Student: What surface of the target does this binder cover?

Tutor: The target is a DUF721 domain-containing protein, and the binder, an antibody Fv, covers a mostly helical surface that mixes hydrophobic and polar side chains.

Student: The target sequence is: MALDFIINFDNQQSEIFTMSEDLHGKIFSTSTCWKSLKQLKRIRDYYTVNVVFNASNLAILITDLTQIMSQIENFTPELQRIIITLKQKNIKQLRVTGD

The starting design is: VH: QVQLVQSGAEVKKPGSSVKVSCKASGYTFNNHAMSWVRQAPGQGLEWIGGIIPLILMTMYNAKFQGRVTITVDKSTTTAYMELSSLRSEDTAVYFCARMNPLGSSSAMDVWGQGTTVTVSS VL: DIQMTQSPSSLSASVGDRVTITCKASQSIDDDLAWYQQKPGKAPKFLIYAASNRASGVPDRFSGSGSGTDFTLTISSLQPEDFATYFCQQGDELPKTFGQGTKLEIK

The predicted pose of the binder on its target:
């Protein structure tokens, strides 16, 4: 089971990628400060996740992901690729869905 | 001890630029976003923008887009804010502030002492 | 931009008083509200994050509450060092925005 990340750009093109179940588990573990990270915690419960980030709260989500990166057991290339993908210009919105 | 130490006061003419520095110490510089906030005399606080040093991502208040540049030098753990095309209404105290990951809002937990910028002819 | 409106703009109070300052957001910001204390000529000092959590070293007499659009900072027993201007700040959306401030003066 993985979270789907659906990027919609200003030009109405889209890009879809996933966050693996393993990375999700590392992020939302007892060893991280995820509970204090407002935008990140919105994707915690992937059974019910269906959330939209506009450009403003997407920037905050990227900030949250960057801060959590130092707290996961190993620095993971997957999280870096997600952050790079989310930094792209002209993103209108990001939708994150589970299941 | 976490500290943010800013450069000294500046007196500038309209149309010029100012670059304020903010030297950080006592924490892992790359792991915390840095914001810039200003306060005009007798006024409230206004967020200018910020930067995530680890990934060099900047975020700007649209009111300043095109006039402000926020940068970092990771080797000296120093953040910079440059404001161009100065006007008299840019007269303010400029603060750098470290974002706190414990505040879900990226609340600003440590502030520099402030840099007074006066724009006058 | 999310507008943050504080009430009152100023108030006078005596040492030992219970004071309440409110902050209203123009749209829901969930609990994404911080409070700061600022004394003249000084940088703001971080007090409260996530509406209700005290920052490290902040005395127990400071408490925050609220969610959505309506937030309150309460000082349960005012001390001489509490005379300052207080600001709320939302971080739910960029740009981050502050209330206009509430000046608390000694009576």
């Amino acid at each position: 089971m993985a979270l789907d990340f659906i990027i919609n750009f200003d030009n109405q093109q889209s890009e879809i990628f996933t966050m693996s179940e393993d990375l999700h588990g590392k992020i939302f573990s007892t060893s991280t400060c995820w509970k204090s990270l407002k935008q990140l915690k919105r994707i915690r419960d992937y059974y019910t996740v269906n959330v939209v980030f506009n450009a403003s709260n997407l920037a905050i989500l990227i900030t949250d992901l960057t801060q959590i990166m130092s707290q996961i057991e190993n620095f993971t290339p997957e999280l870096q690729r997600i952050i790079i993908t989310l930094k792209q210009k002209n993103i209108k919105q990001l939708r994150v869905t589970g299941d | 001890q976490v500290q943010l130490v800013q450069s000294g006061a500046e007196v500038k003419k309209p149309g010029s630029s100012v670059k304020v520095s903010c030297k950080a110490s006592g924490y892992t510089f790359n792991n915390h976003a840095m914001s810039w906030v200003r306060q005009a005399p007798g006024q409230g606080l206004e967020w200018i923008g910020g930067i995530i040093p680890l990934i060099l991502m900047t975020m700007y208040n649209a009111k300043f887009q095109g006039r402000v540049t926020i940068t970092v030098d990771k080797s000296t753990t120093t953040a910079y804010m440059e404001l161009s095309s100065l006007r008299s209404e840019d007269t303010a105290v400029y603060f750098c502030a470290r974002m706190n990951p414990l505040g879900s809002s990226s609340a600003m937990d440590v502030w520099g002492q402030g840099t007074t910028v006066t724009v006058s002819s | 931009d999310i507008q943050m409106t504080q009430s009152p703009s100023s108030l006078s109070a005596s040492v030992g008083d219970r004071v309440t300052i409110t902050c209203k957001a123009s749209q829901s910001i969930d609990d994404d509200l911080a409070w700061y204390q600022q004394k003249p000529g000084k940088a703001p000092k971080f007090l409260i994050y996530a509406a209700s959590n005290r920052a490290s070293g902040v005395p127990d007499r400071f408490s925050g509450s609220g969610s959505g659009t309506d937030f309150t900072l309460t000082i349960s027993s005012l001390q001489p060092e509490d005379f300052a201007t207080y600001f709320c700040q939302q971080g739910d959306e960029l740009p981050k925005t502050f209330g206009q401030g509430t000046k608390l003066e000694i009576k």

How should I read the variants?

Tutor: Each is made from the best design so far and compared with it. All structures and binding outcomes are computational estimates, and none has been measured. Binder residues are marked heavy or light, and numbering runs sequentially along each chain rather than following an antibody scheme.

Student: Heavy S104, in CDR-H3, grazes target S36 and L37. What does S to D at position 104 do?

Tutor: It gives a predicted loss, and the variant cannot be placed reliably on the target. A charged group may be hard to accommodate there.

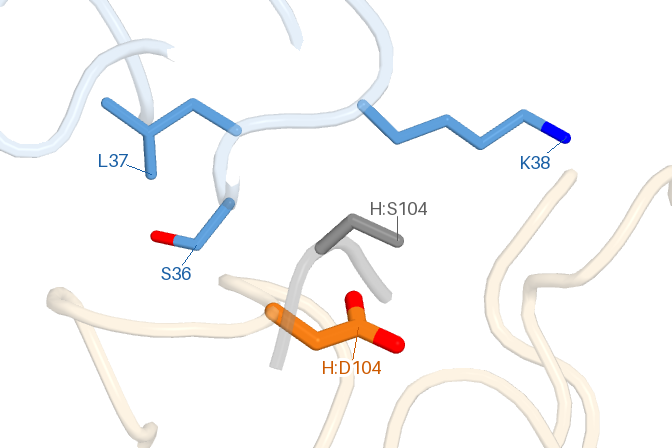
Heavy S to D at position 104, overlaid on the earlier pose near target S36, L37 and K38, with the old side chain gray, the new one orange and target residues blue. Here and below, any dashes link polar atoms that lie close in one sampled model; the text counts only contacts that most of the models share.

Student: In CDR-H2, heavy I55 rests against target I83 and K87, with a backbone hydrogen bond to K87. What about I to D at position 55?

Tutor: A loss is predicted, with no dependable pose. Aspartate might seem a good partner for lysine, but this spot probably needs nonpolar bulk against I83 and the lysine's carbon chain.

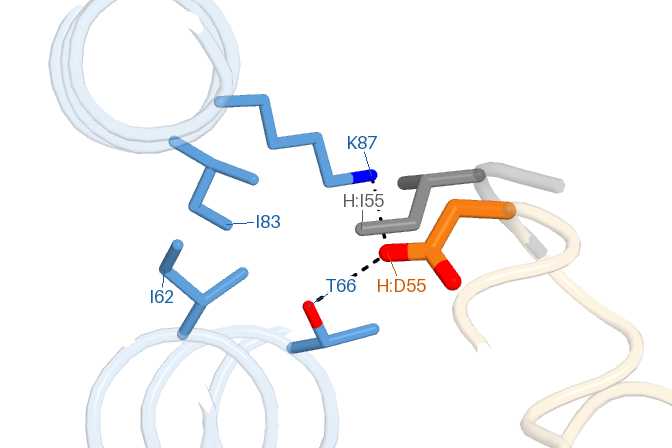
Heavy I to D at position 55, with target I62, T66, I83 and K87.

Student: Heavy P101 makes a backbone hydrogen bond to target S36, while light L94 makes one to target S56 and leans on I60. Suppose we combine heavy P to I at position 101 with light L to S at position 94?

Tutor: The pair brings a predicted loss and an uncertain pose. Giving up proline's rigidity or leucine's hydrophobic contact could be responsible, but the effects cannot be separated.

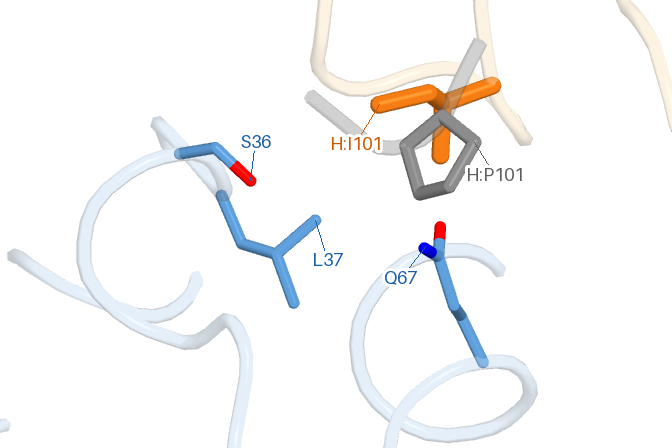
Heavy P to I at position 101, with target S36, L37 and Q67.

Student: Heavy N31, in CDR-H1, lies against target S70. How does N to S at position 31 fare alongside heavy P to F at position 101?

Tutor: That is a predicted loss, without a trustworthy placement. Serine may reach S70 less well, or the aromatic ring may disturb CDR-H3 near target S36.

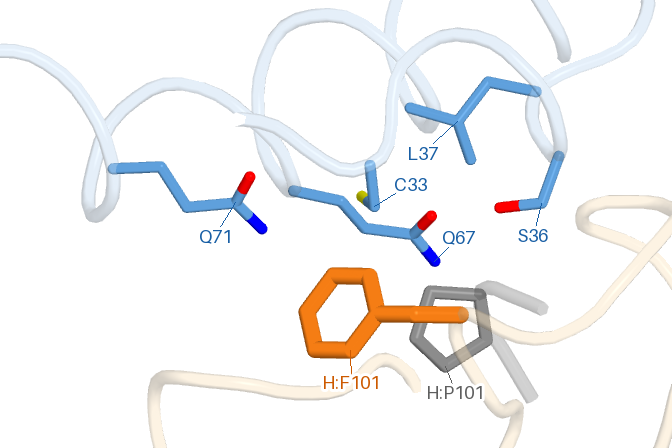
Heavy P to F at position 101, with target C33, S36, L37, Q67 and Q71.

Student: Heavy L54 sits against target T66 and M69. What happens with L to F at position 54?

Tutor: The result is a predicted loss, and the new contacts are uncertain. Both residues are hydrophobic, so shape probably matters: a flat ring may not fit where a branched chain does.

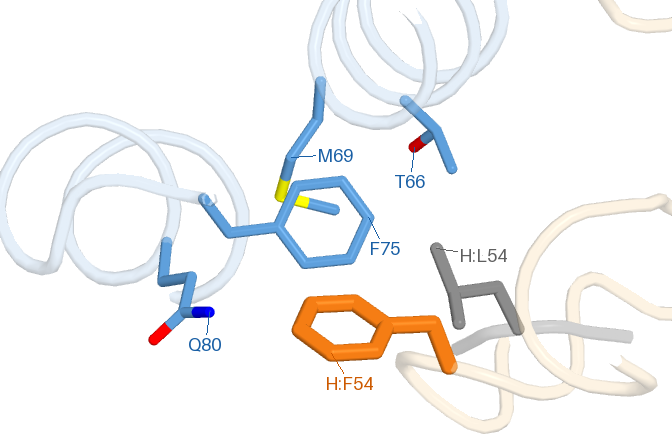
Heavy L to F at position 54, with target T66, M69, F75 and Q80.

Student: Light D32, in CDR-L1, presses against target K38. And D to S at position 32?

Tutor: It comes out as a predicted loss, with no reliable pose. Light D30 and D92 form salt bridges with that lysine, so D32 plausibly completes an acidic pocket that serine would weaken.

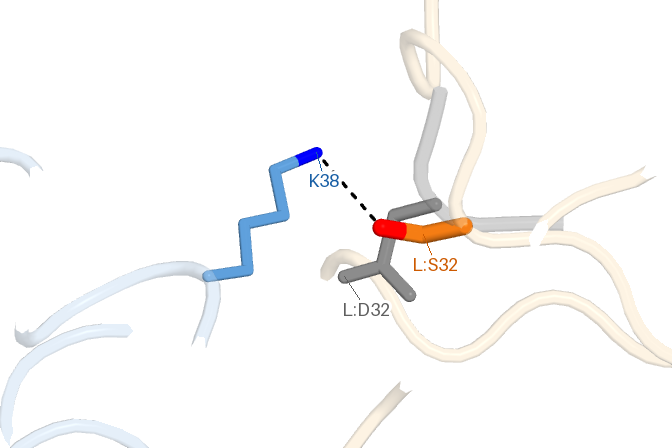
Light D to S at position 32, with target K38.

Student: Heavy M99, in CDR-H3, has no consistent contact with the target. What comes of M to N at position 99?

Tutor: A predicted gain, and this becomes the best design so far. Heavy N99 only brushes target T63, but heavy P101 acquires a backbone hydrogen bond to target Q67. The smaller, polar residue may let the loop settle against this polar stretch of helix.

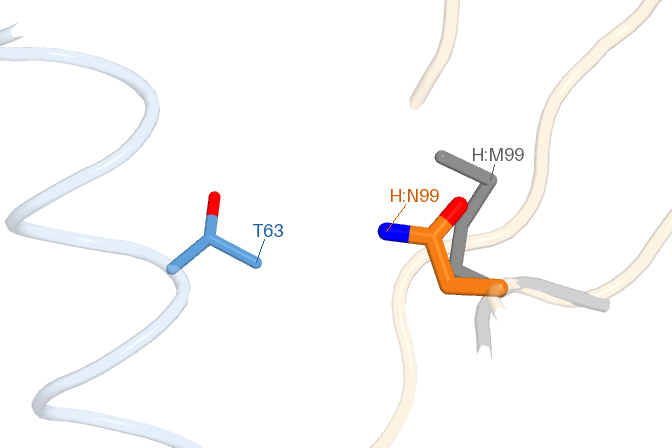
Heavy M to N at position 99, with target T63.

Student: Returning to heavy I55, against target I83 and K87, what about I to V at position 55?

Tutor: This gives a predicted loss and leaves the pose unsettled. Valine is just one carbon smaller, so together with the aspartate result it suggests that the position needs reach as well as hydrophobicity.

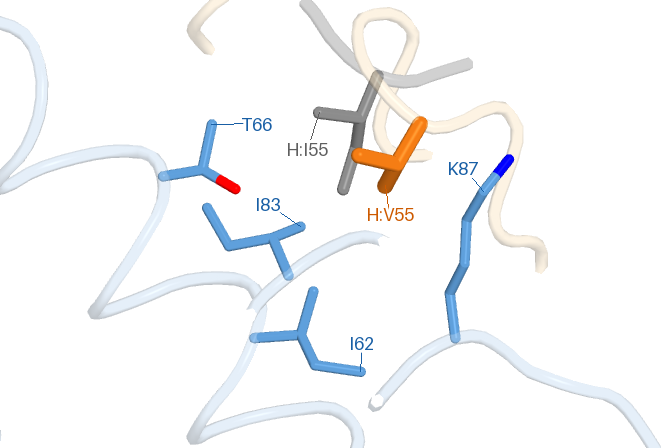
Heavy I to V at position 55, with target I62, T66, I83 and K87.

Student: Heavy L102 skims target S36. How does L to E at position 102 turn out?

Tutor: It yields a predicted gain and is carried forward with heavy N99. The glutamate makes only glancing contact with target S36 and Q67, which does not explain the result. Perhaps a largely exposed position suits a charged residue better.

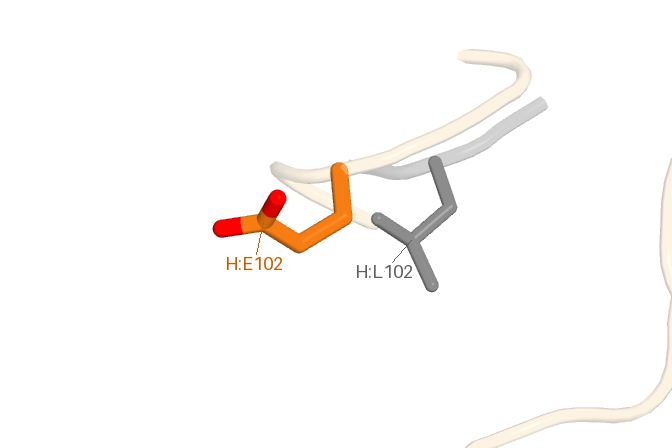
Heavy L to E at position 102, with no target residue near enough to draw.

Student: Heavy I52 contacts target I62, T63 and T66, and heavy G103 lightly touches target S36, L37 and Q67. What if I to V at position 52 comes with G to T at position 103?

Tutor: The predicted gain is large, and both changes are kept. Heavy V52 retains target T63 and T66 but leaves I62, while heavy T103 just grazes target S36. Heavy N31 gains a hydrogen bond to target S70, and heavy I55 now meets target T66. Target Q67 trades its backbone hydrogen bond with heavy P101 for one with heavy A33.

In this model, heavy N99 also hydrogen-bonds to target Q67, and heavy E102 lies against target C33. A smaller residue in CDR-H2 and a less flexible CDR-H3 may reseat the heavy chain, though neither change can be credited alone.

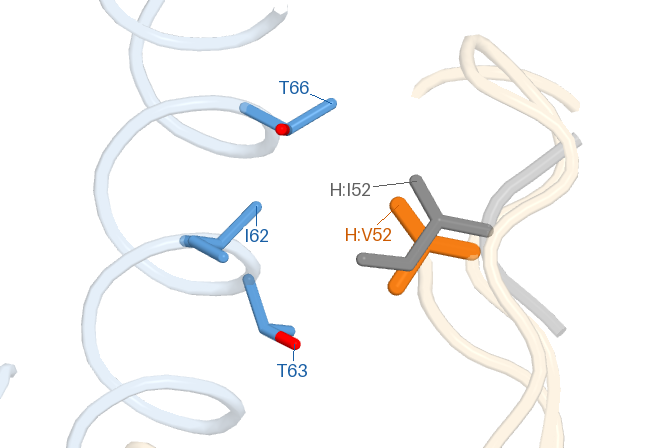
Heavy I to V at position 52, with target I62, T63 and T66.

Student: Heavy P101 now nestles against target C33 and Q67, still bonded to S36, and heavy E102 touches C33 too. What about P to W at position 101 with E to P at position 102?

Tutor: Together they cause a large predicted loss. Heavy W101 keeps only target Q67, while heavy P102 meets C33 and makes backbone hydrogen bonds to S36 and Q67. However, heavy N31 loses its bond to target S70, heavy A33 its bond to Q67, and heavy S105 its backbone pairing with S36. Moving the proline and adding bulk probably reshapes the loop at the wider interface's expense.

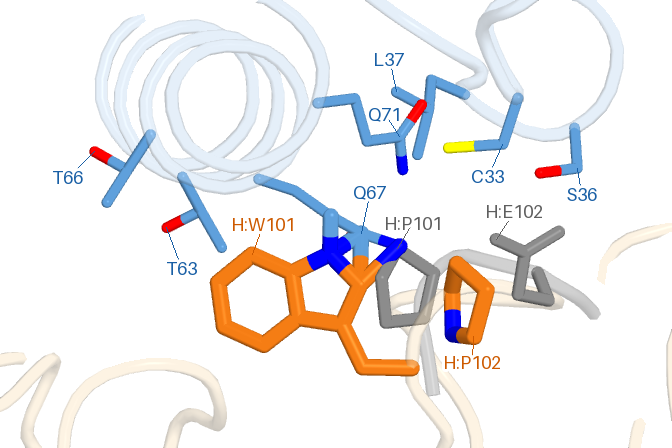
Heavy P to W at position 101 and E to P at position 102, with target residues including C33, S36 and Q67.

Student: Heavy N99 has its hydrogen bond to target Q67. What does N to E at position 99 do?

Tutor: It leads to a predicted loss. The glutamate scarcely reaches Q67, and heavy S105 gains contact with target L37 but loses a hydrogen bond to target D64. A short, neutral amide seems to fit better than either methionine or glutamate, whose charge may also be unwelcome near D64.

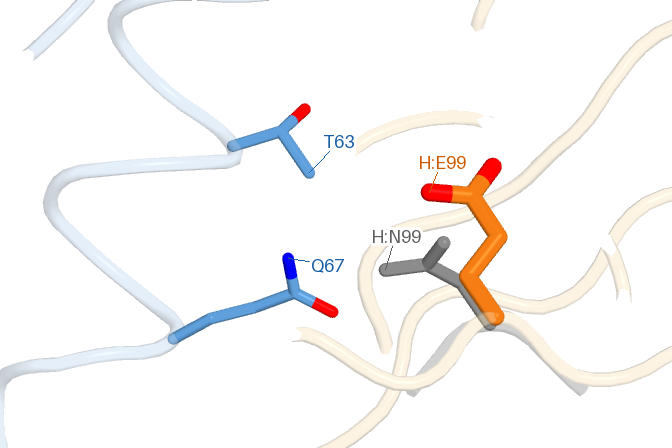
Heavy N to E at position 99, with target T63 and Q67.

Student: Heavy M57 lies across target A59, I62 and K87. Heavy S105 pairs backbone to backbone with target S36 and hydrogen-bonds to D64 and the backbone of K38. How about M to F at position 57 plus S to P at position 105?

Tutor: A large loss is predicted. Heavy F57 keeps the same neighbours, but heavy P105 merely rests on target S36 and L37, without serine's bonds. Heavy I55 also stops packing against target K87, and heavy N99 loses its bond to Q67. Proline lacks both a backbone NH and a hydroxyl, making it the likelier cause, though it is not tested alone.

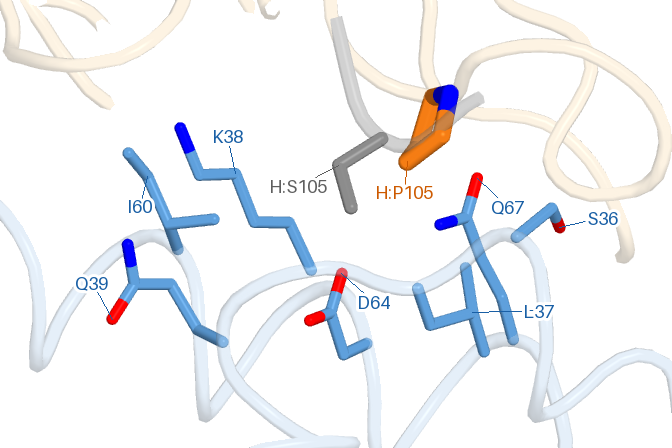
Heavy S to P at position 105, with target residues including S36, L37, K38 and D64.

Student: What about heavy M to Y at position 57 by itself, where methionine meets target A59, I62 and K87?

Tutor: Predicted binding is essentially unchanged, so methionine stays. Tyrosine covers the same residues, which suggests that there is room for a ring but no reward for one.

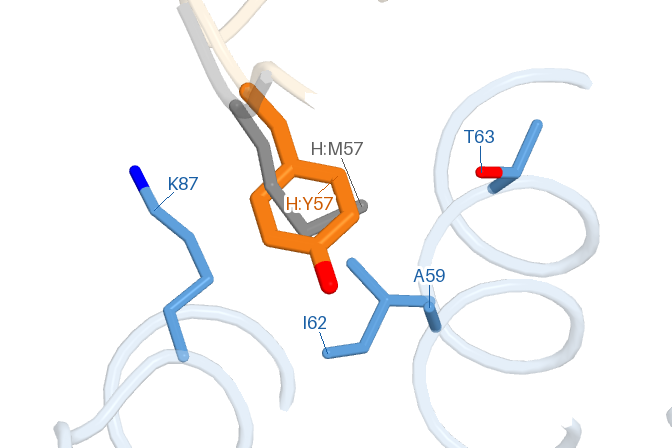
Heavy M to Y at position 57, with target A59, I62, T63 and K87.

Student: Heavy V52 touches target T63 and T66, and heavy P101 engages C33, S36 and Q67. What follows from V to P at position 52 with P to M at position 101?

Tutor: A large predicted loss, with no credible pose. Adding proline could distort CDR-H2, while removing it could loosen CDR-H3.

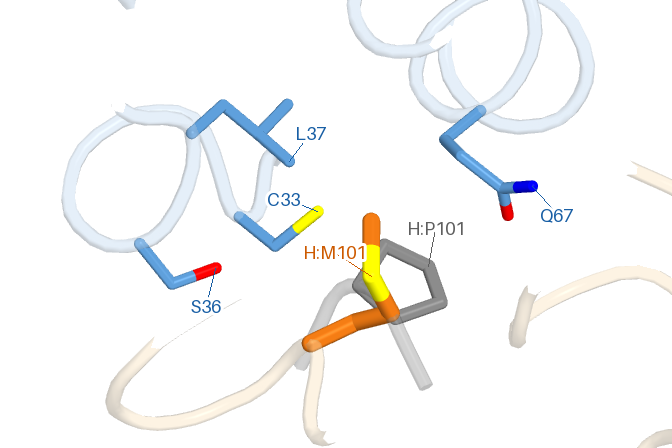
Heavy P to M at position 101, with target C33, S36, L37 and Q67.

Student: And starting from those same proline contacts, heavy P to V at position 101 alone?

Tutor: That variant shows a predicted loss. Valine keeps the bond to target S36 and the contact with Q67, but both it and heavy E102 lose target C33. Heavy N99 loses its bond to Q67, and heavy S105 swaps a hydrogen bond from the backbone of target K38 to that of S36. Proline apparently positions its neighbours, which fits every other replacement tried here.

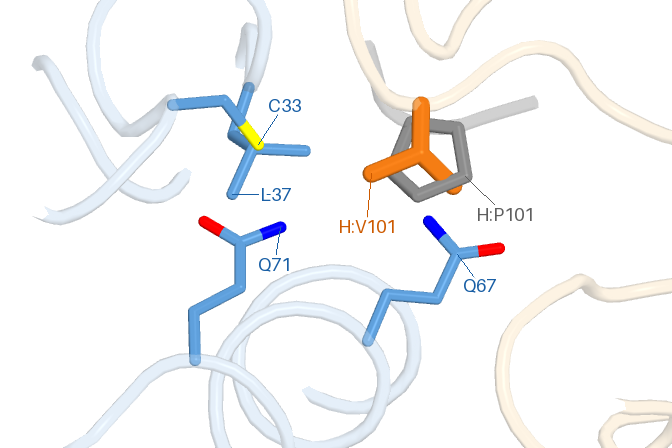
Heavy P to V at position 101, with target C33, L37, Q67 and Q71.

Student: Heavy L54 covers target T66 and M69, and light D30 lies against target K38 in a salt bridge. What about heavy L to T at position 54 with light D to W at position 30?

Tutor: The predicted loss is large, and the binder has no dependable placement. One change shrinks a hydrophobic side chain and the other removes a complementary charge, so either or both may matter.

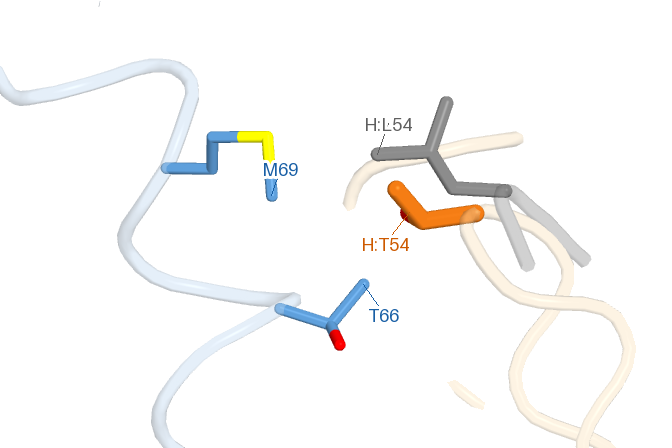
Heavy L to T at position 54, overlaid on the earlier pose near target T66 and M69.

Student: Heavy T103 brushes target S36, and light D92, in CDR-L3, forms a salt bridge with target K38. How do heavy T to L at position 103 and light D to K at position 92 fare?

Tutor: They produce a large predicted loss, with the pose unresolved. Repulsion between the new lysine and K38 is a plausible cause, though the leucine may contribute.

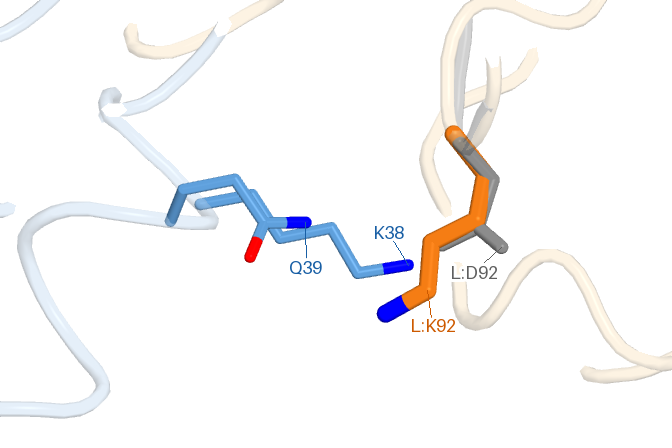
Light D to K at position 92, overlaid on the earlier pose near target K38 and Q39.

Student: Which design is best overall?

Tutor: The one with four heavy-chain changes: I to V at position 52, M to N at position 99, L to E at position 102 and G to T at position 103. It shows a large predicted gain over the start, with a confidently modelled interface.

Its sequence is: VH: QVQLVQSGAEVKKPGSSVKVSCKASGYTFNNHAMSWVRQAPGQGLEWIGGIVPLILMTMYNAKFQGRVTITVDKSTTTAYMELSSLRSEDTAVYFCARNNPETSSSAMDVWGQGTTVTVSS VL: DIQMTQSPSSLSASVGDRVTITCKASQSIDDDLAWYQQKPGKAPKFLIYAASNRASGVPDRFSGSGSGTDFTLTISSLQPEDFATYFCQQGDELPKTFGQGTKLEIK

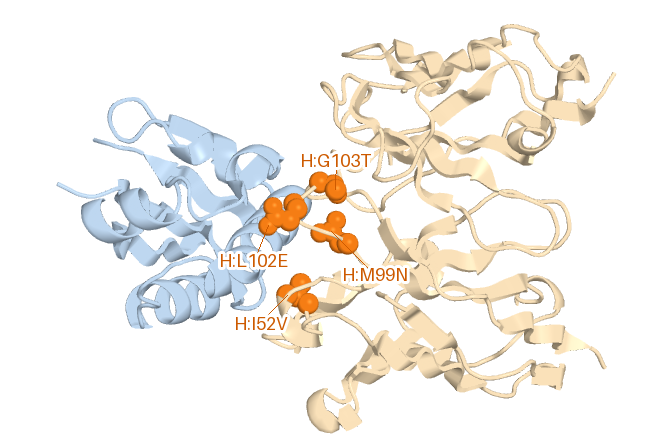
The whole final complex, with the target pale blue, the binder pale orange and the side chains that differ from the start as orange spheres.

Student: So what does this target want from a binder?

Tutor: The predictions favor closely sized hydrophobic residues in CDR-H2: heavy L54 against target T66 and M69, heavy I55 reaching I83 and K87, and methionine or tyrosine at heavy position 57. Heavy V52 and T103 are supported only as a pair.

Over the polar surface, they favor neutral hydrogen-bonding groups: heavy N31 for target S70, heavy N99 and the heavy A33 backbone for target Q67, and heavy S105 for target S36, K38 and D64. Heavy P101 appears to organize CDR-H3, with glutamate preferred to leucine beside it. Around target K38, they favor the acidic light D30, D32 and D92.

They argue against removing or reversing those charges, resizing heavy L54 or I55, replacing heavy P101, and putting acids at heavy positions 55, 99 or 104. New prolines also deserve caution, although each is tried only alongside another change.